# Fitting a nanobody to a hydrophobic helix face with a charged rim

A patch of nonpolar side chains ringed by charges poses two problems at once: a binder must cover the patch and also accommodate the acids and bases around it. The target here, a ribbon-helix-helix antitoxin from an Actinomycetaceae toxin-antitoxin system, presents such a site.

Target sequence: MLTYNELTRGGTMDRDSLYDAARQALSREGHEDGGPGFRLDCVDAVTRWVVAVAVEKAAATTLLDADIQGASTVEDLVDLADVQTQAADRRAGA

Starting nanobody: QVQLVETGGGLVQPGGSLRLSCTASGFIGDIYLMTWYRQAPGKQRELVAVIRIRTDYPNYTDSVRGRFTISRDNTKNMVYLQMNSLKPEDTAVYYCNVGDDPSWGQGTQVTVSS

Structure prediction before any mutation:
């Protein structure tokens, strides 16, 4: 028998969906190897922003420009979005 | 259905300037990013410039940085690309796009010829 807490703790903000959004954005721009370790600081600056906005949209959140500029990998962007989404969910649940 | 209309292309000598415009209509939902791409004959379409709608923050590829300026009209879904110091290598059809929409306009031809 699952408790209420176990049922409500099943959502981790679907990090797979955020990685899928980043991967699709990178693939559209010609980067087929866009996994979590993909280095955003080794590609053209335009690509970083295309990926960041795709992650924001998928997470339904807003990242700060400074945080986007400072991200080194796709995983860094996903981590930022995941943390912000979890914080927003807790405030909305209050 | 998103409609994208690019205008302002033309024939110009090296060192010249052009201003491209893009109008987006029929978009459902929020627009987060507007982009300019270009495609030269026989090449893949490549990113040129982006502007983040929420902050009006622009970014450019290295090949155009310092020569091209992206901007938008805050009262409309319009984006511009001011192209200065044009080079023959900038010859391409220029396209705009909005976010991740798969639709493309006809583009506008820019030809830089000496």
């Amino acid at each position: 028998m699952l408790t209420y807490n176990e049922l409500t703790r099943g959502g981790t903000m679907d990090r797979d969906s955020l990685y899928d959004a980043a991967r699709q954005a990178l693939s559209r721009e010609g980067h087929e190897d866009g996994g979590p370790g993909f280095r955003l600081d080794c590609v053209d600056a335009v690509t970083r922003w295309v990926v960041a906005v795709a992650v924001e949209k998928a997470a339904a959140t807003t990242l700060l420009d400074a945080d986007i500029q400072g991200a080194s990998t796709v995983e860094d962007l996903v981590d930022l979005a995941d943390v912000q989404t979890q914080a927003a969910d807790r405030r909305a649940g209050a | 259905q998103v409609q994208l209309v690019e205008t302002g292309g033309g024939l110009v000598q090296p060192g010249g300037s052009l201003r491209l415009s893009c109008t987006a209509s029929g978009f459902i939902g929020d627009i987060y990013l507007m982009t300019w791409y270009r495609q030269a004959p026989g090449k893949q379409r490549e990113l040129v410039a982006v502007i983040r709608i929420r902050t009006d923050y622009p970014n450019y590829t290295d090949s155009v940085r310092g020569r091209f300026t992206i901007s938008r009209d805050n009262t409309k879904n319009m984006v511009y690309l001011q192209m200065n110091s044009l080079k023959p290598e900038d010859t391409a059809v220029y396209y705009c796009n909005v976010g991740d929409d798969p639709s493309w306009g006809q583009g506008t031809q820019v030809t830089v010829s000496s």

Every structure here is computed, and every verdict on binding comes from a prediction, not a measurement. Residues are numbered sequentially along each chain, without an antibody numbering scheme. Mutations are always in the nanobody, and each design is built on and compared with the incumbent, the best design so far.

At the start, nanobody L33, L47 and V50 cover target V46, V50 and V53. Nanobody R52, Y57 and N59 lie against target W49, while framework Y37 hydrogen-bonds to target E29.

## CDR3 and the basic edge

G99->D ranks better than the starting nanobody. The glycine offers only a backbone hydrogen bond to target R28, whereas the aspartate forms a salt bridge with target K57. Its neighbor D100 switches from target K57 to target R28. Giving both bases an acidic partner is a plausible source of the gain, and this design becomes the incumbent.

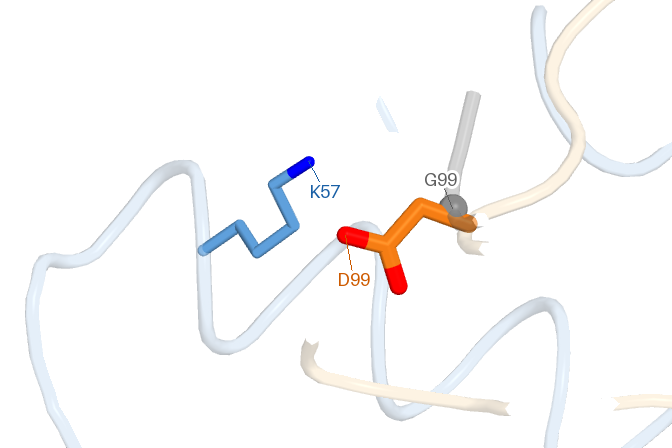
G99->D beside target K57, with the old side chain gray, the new one orange and the target's residues blue. Here and below, any dashes link polar atoms that lie close in one sampled model; the text counts only contacts that most of the models share.

D100->G scores about level with the incumbent and is not kept. The salt bridge and backbone hydrogen bond to target R28 disappear, but so does an uncomfortable approach to the like charge of target E29. The two effects may cancel.

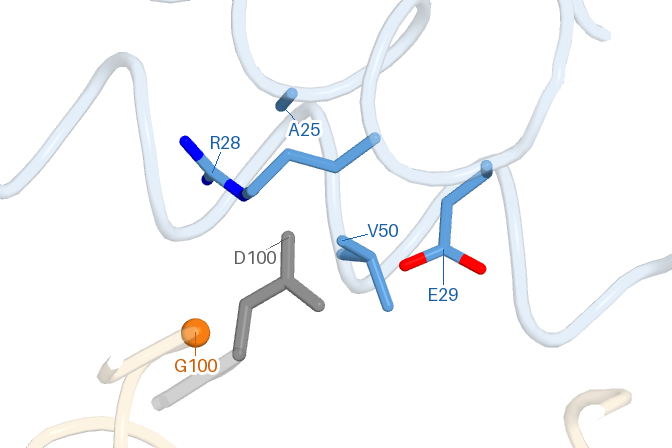
D100->G with target A25, R28, E29 and V50.

## CDR2, CDR1 and the acidic edge

T55->V ranks far worse. The threonine rests against target D65 and hydrogen-bonds to it, while valine makes no lasting contact. The two side chains have nearly the same shape, so the likely cost lies in offering a carboxylate a methyl group in place of a hydroxyl.

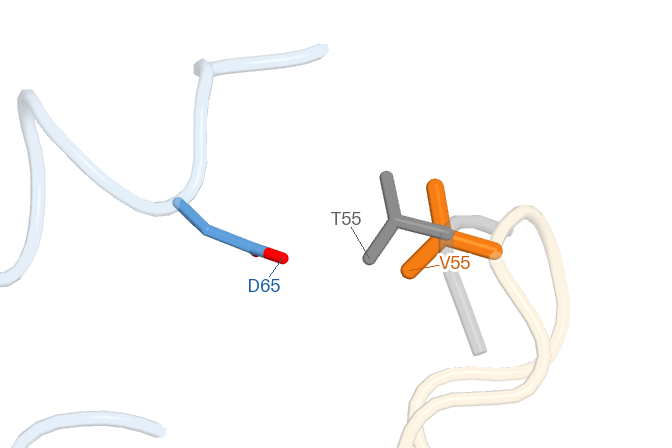
T55->V beside target D65.

R52->E + R54->N scores far below the incumbent. Nanobody R52 forms salt bridges with target E56 and D65, hydrogen-bonds to the backbone of target L63, and lies against target W49, V53 and I68. Nanobody R54 hydrogen-bonds to target T62. The variant cannot be placed reliably on the target. Removing positive charges and adding a negative one probably suits this acidic edge poorly, though each mutation's share is unknown.

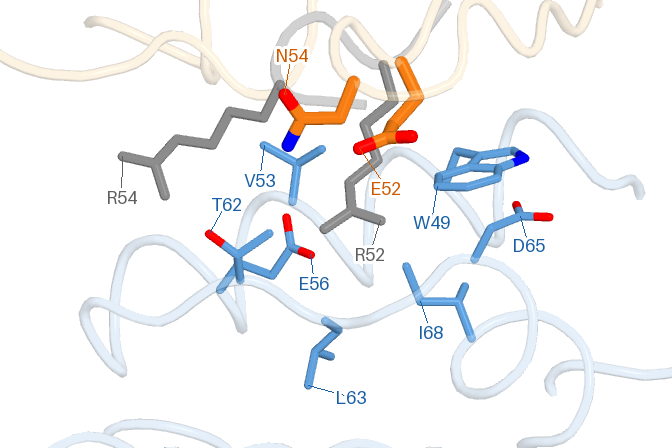
R52->E + R54->N with target W49, E56, T62, L63 and D65.

R54->D is predicted to be very harmful, again leaving no dependable binding mode. The arginine's hydrogen bond to target T62 seems too modest to explain so much. Repulsion between the new aspartate and nearby target acids may add to the loss.

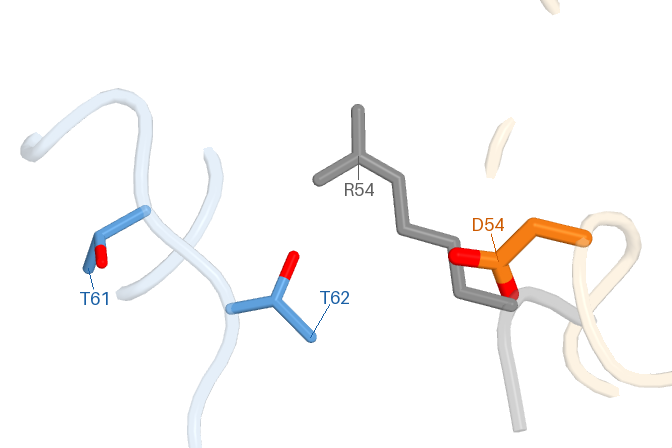
R54->D near target T61 and T62.

Y32->R + Y57->F scores above the incumbent, and both mutations are carried forward. In CDR1, R32 keeps the tyrosine's contacts with target V53 and K57, adding a salt bridge to target E56 and a hydrogen bond to the backbone of target T61. In CDR2, F57 stays on target W49 but exchanges target D65 for Q69. Nanobody R54 trades its hydrogen bond for a salt bridge with target D65, and nanobody L33 reaches target W49. Better charge pairing is a reasonable explanation, but neither mutation is tested alone.

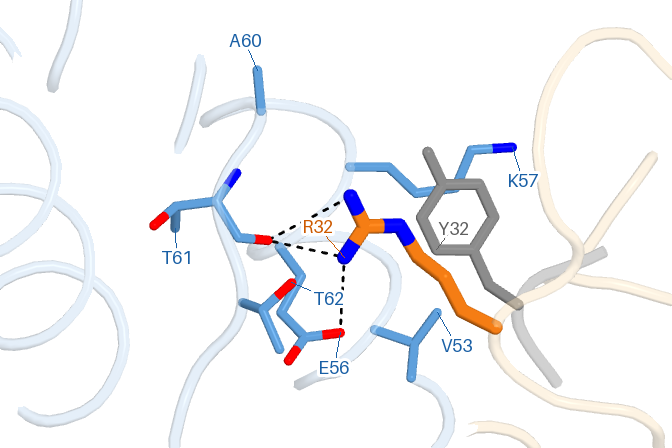
Y32->R with target V53, E56, K57 and T61.

R54->H + T55->G ranks worse. Histidine loses the arginine's contact with target T62 and its salt bridge to target D65, while glycine gives up the threonine's hydrogen bond and only grazes that same acid. New contacts elsewhere, including a hydrogen bond from nanobody T61 to target D44, apparently do not compensate.

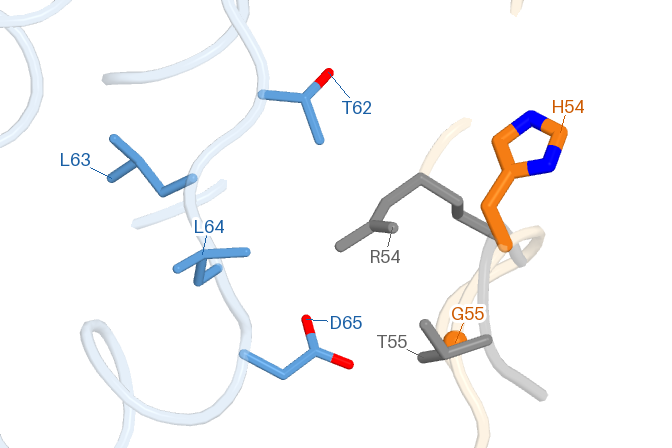
R54->H + T55->G alongside target T62, L63, L64 and D65.

## The hydrophobic center

V50->I + R52->I ranks far worse, and its position on the target is uncertain. In the incumbent, nanobody V50 sits against target V46 and W49. Isoleucine adds bulk there, and at position 52 it cannot reproduce the arginine's salt bridges or side-chain hydrogen bond. Crowding, lost polar contacts or both could be responsible.

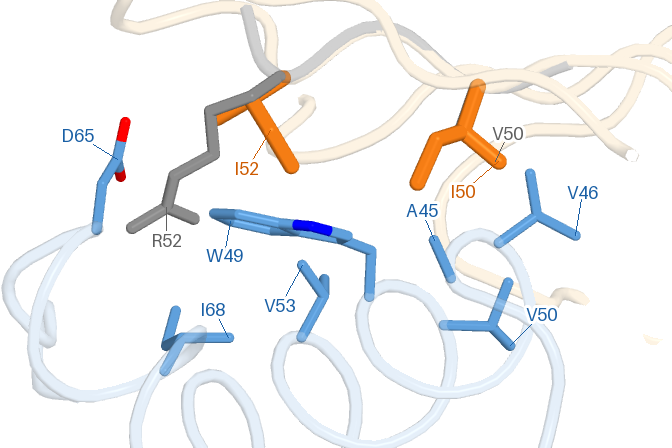
V50->I + R52->I laid onto the earlier design's pose, with target V46, W49, V53 and D65.

L33->F scores far below the incumbent. This CDR1 leucine nestles among target W49, V50 and V53, and with phenylalanine no trustworthy complex emerges. Both side chains are hydrophobic, which suggests that the larger, rigid ring does not fit the space.

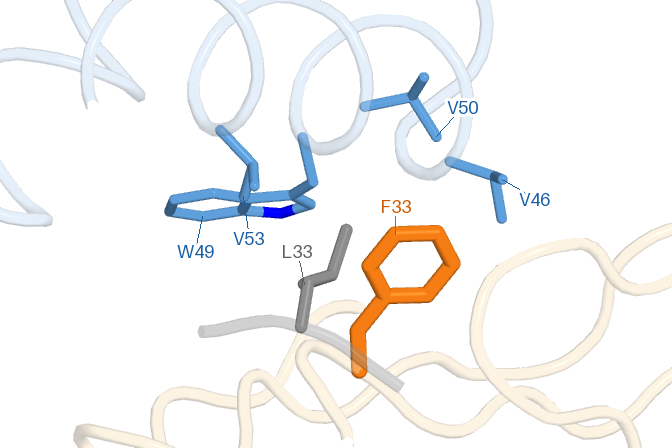
L33->F with target V46, W49, V50 and V53.

## CDR3 and the periphery

I53->V + D100->G + P102->D is predicted to be helpful and becomes the incumbent. Nanobody position 53, in CDR2, has no persistent contact before or after. Glycine at 100 again removes both the salt bridge to target R28 and the acid near target E29, while D102 brushes target R28 where proline had no stable contact. Moving the negative charge along the loop may help, but the contacts do not clearly explain the gain.

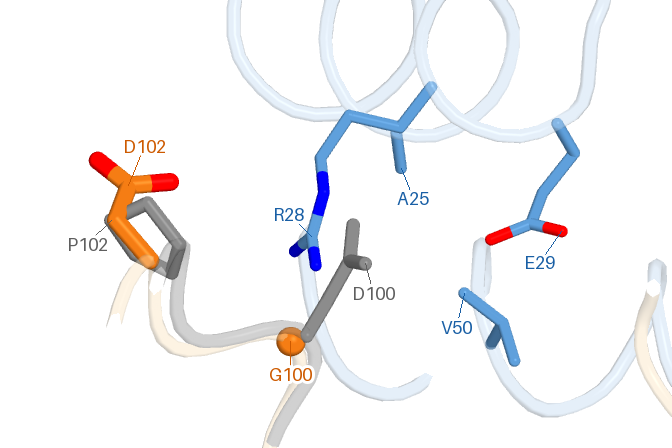
D100->G + P102->D near target R28 and E29.

I28->T + D101->T ranks about the same and is not adopted. Neither position, in CDR1 and CDR3 respectively, engages the target consistently with its old or new side chain.

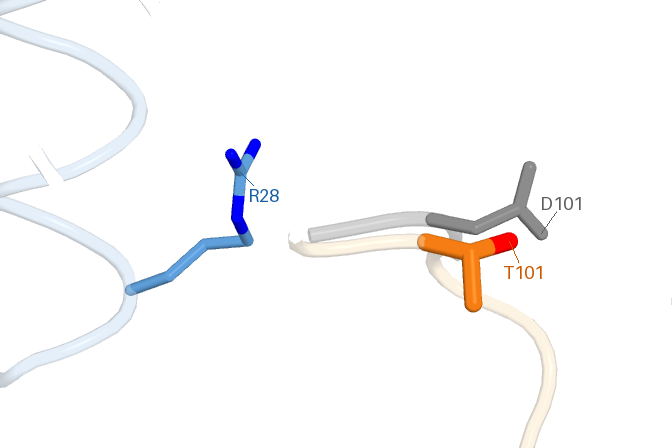
D101->T with target R28.

D101->T alone is predicted to be harmless but brings no gain, so the incumbent stands. The position still has no lasting contact. Nanobody L47 loses touch with target T47, and nanobody N59 with target A45, which suggests that these particular contacts matter little.

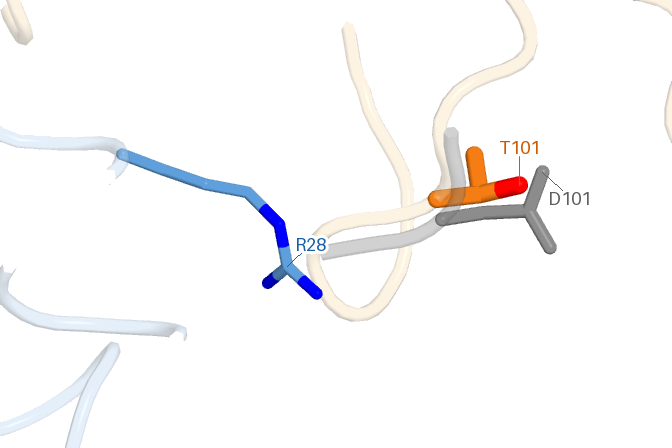
The single mutation D101->T and target R28.

## Around the target's tryptophan and valines

F57->I + G100->E + D102->Y scores below the incumbent. Isoleucine gives up the ring's contacts with target W49 and Q69 and only skims target D65, against which nanobody T55 no longer packs. In CDR3, E100 finds no steady partner, although Y102 settles against target R28. The loss cannot be assigned to one mutation.

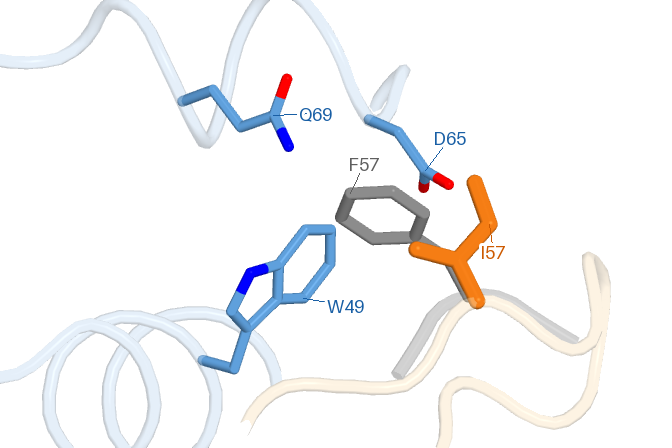
F57->I with target W49, D65 and Q69.

F57->I + N97->G ranks level with the incumbent, which stays in place. Here I57 leaves target W49 and Q69 to rest on target D65, and nanobody position 97 remains out of steady contact. Framework R45 gains a salt bridge to target E29, and framework T61 a hydrogen bond to target D44. The ring at 57 thus appears replaceable, at least alongside these changes.

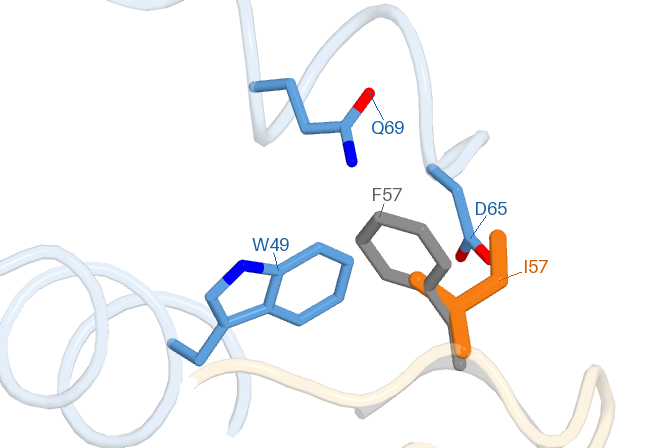
F57->I, from the design that includes N97->G, near target W49, D65 and Q69.

T55->H + D99->Q is predicted to be very harmful. Histidine preserves the hydrogen bond and packing with target D65. Glutamine abandons target K57, which the incumbent's D99 touches, for target V53 and a hydrogen bond to its backbone. Meanwhile nanobody L33 and V50 both lose target W49, and nanobody L47 loses target T47. These changes at the rim may loosen the center, so a preserved hydrogen bond is no guarantee of a preserved interface.

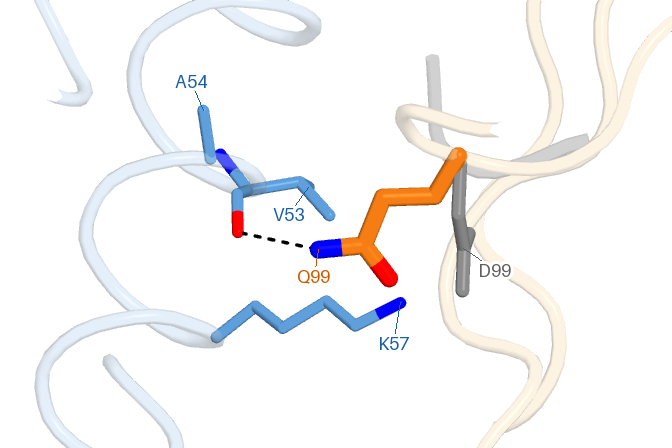
D99->Q with target V53, A54 and K57.

V50->E ranks worse. The glutamate still touches target V46 and W49, but it brings a charge into nonpolar surroundings, where shedding water is probably costly. Nearby packing also thins: nanobody F57 leaves target W49, and nanobody T55 no longer presses on target D65.

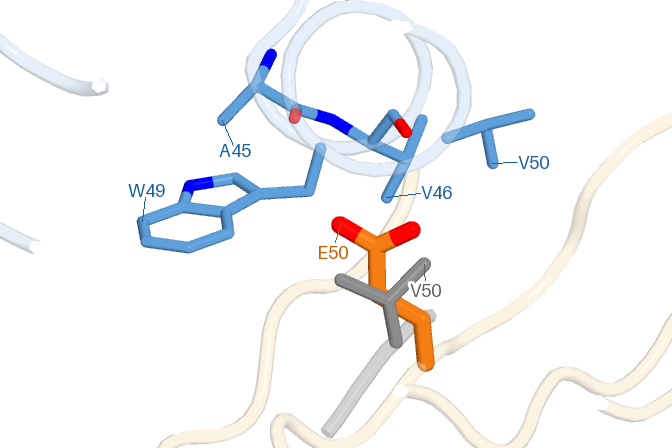
Nanobody V50->E with target A45, V46, W49 and V50.

L33->F + G100->L scores far below the incumbent. Of the leucine's partners, F33 retains only target V53. Nanobody L100 gains contact with target V50 and a backbone hydrogen bond to target R28, but nanobody R52 loses its bond to the target L63 backbone, and nanobody T55 comes away from target D65. Since L33->F alone also ranks far worse, the ring is the likely cause, perhaps by levering CDR2 outward.

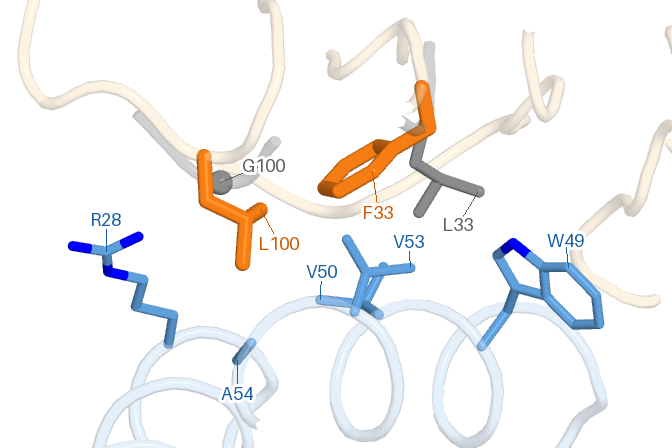
L33->F + G100->L with target R28, W49, V50 and V53.

## The whole interface

The best design overall carries Y32->R + I53->V + Y57->F + G99->D + D100->G + P102->D. It ranks far better than the start, and its interface is predicted with confidence.

Final nanobody: QVQLVETGGGLVQPGGSLRLSCTASGFIGDIRLMTWYRQAPGKQRELVAVIRVRTDFPNYTDSVRGRFTISRDNTKNMVYLQMNSLKPEDTAVYYCNVDGDDSWGQGTQVTVSS

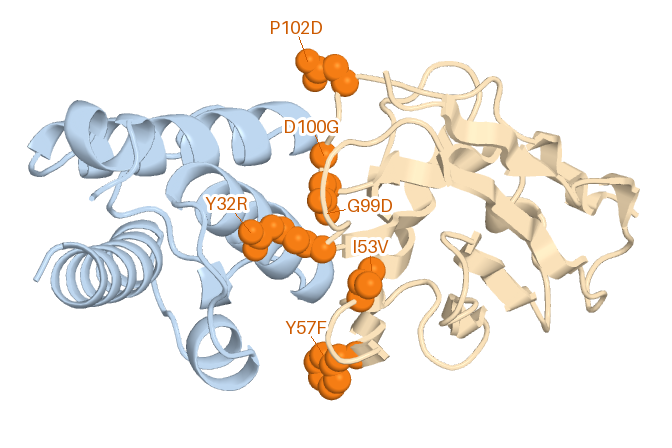
The final complex, with the target pale blue, the nanobody pale orange and side chains that differ from the start as orange spheres.

At the center, the predictions favor moderately sized aliphatic side chains: nanobody L33, L47 and V50 over target V46, W49, V50 and V53. Nanobody F57 and N59 also flank the tryptophan, although position 57 appears to allow some variation.

At the acidic edge, they favor positive charges and hydrogen-bond donors. Nanobody R32, R52 and R54 pair with target E56 and D65, and T55 adds a small hydroxyl-bearing side chain. Elsewhere on the rim, they favor an aspartate at nanobody position 99 beside target K57, with nanobody Y37 remaining on target E29. A salt bridge from position 100 to target R28 seems dispensable.

The changes predicted to be worth avoiding are a bulky ring at nanobody position 33, an acid at 50 or 54, and valine in place of the threonine at 55. Replacing nanobody R52 also looks risky, though that evidence comes only from paired mutations.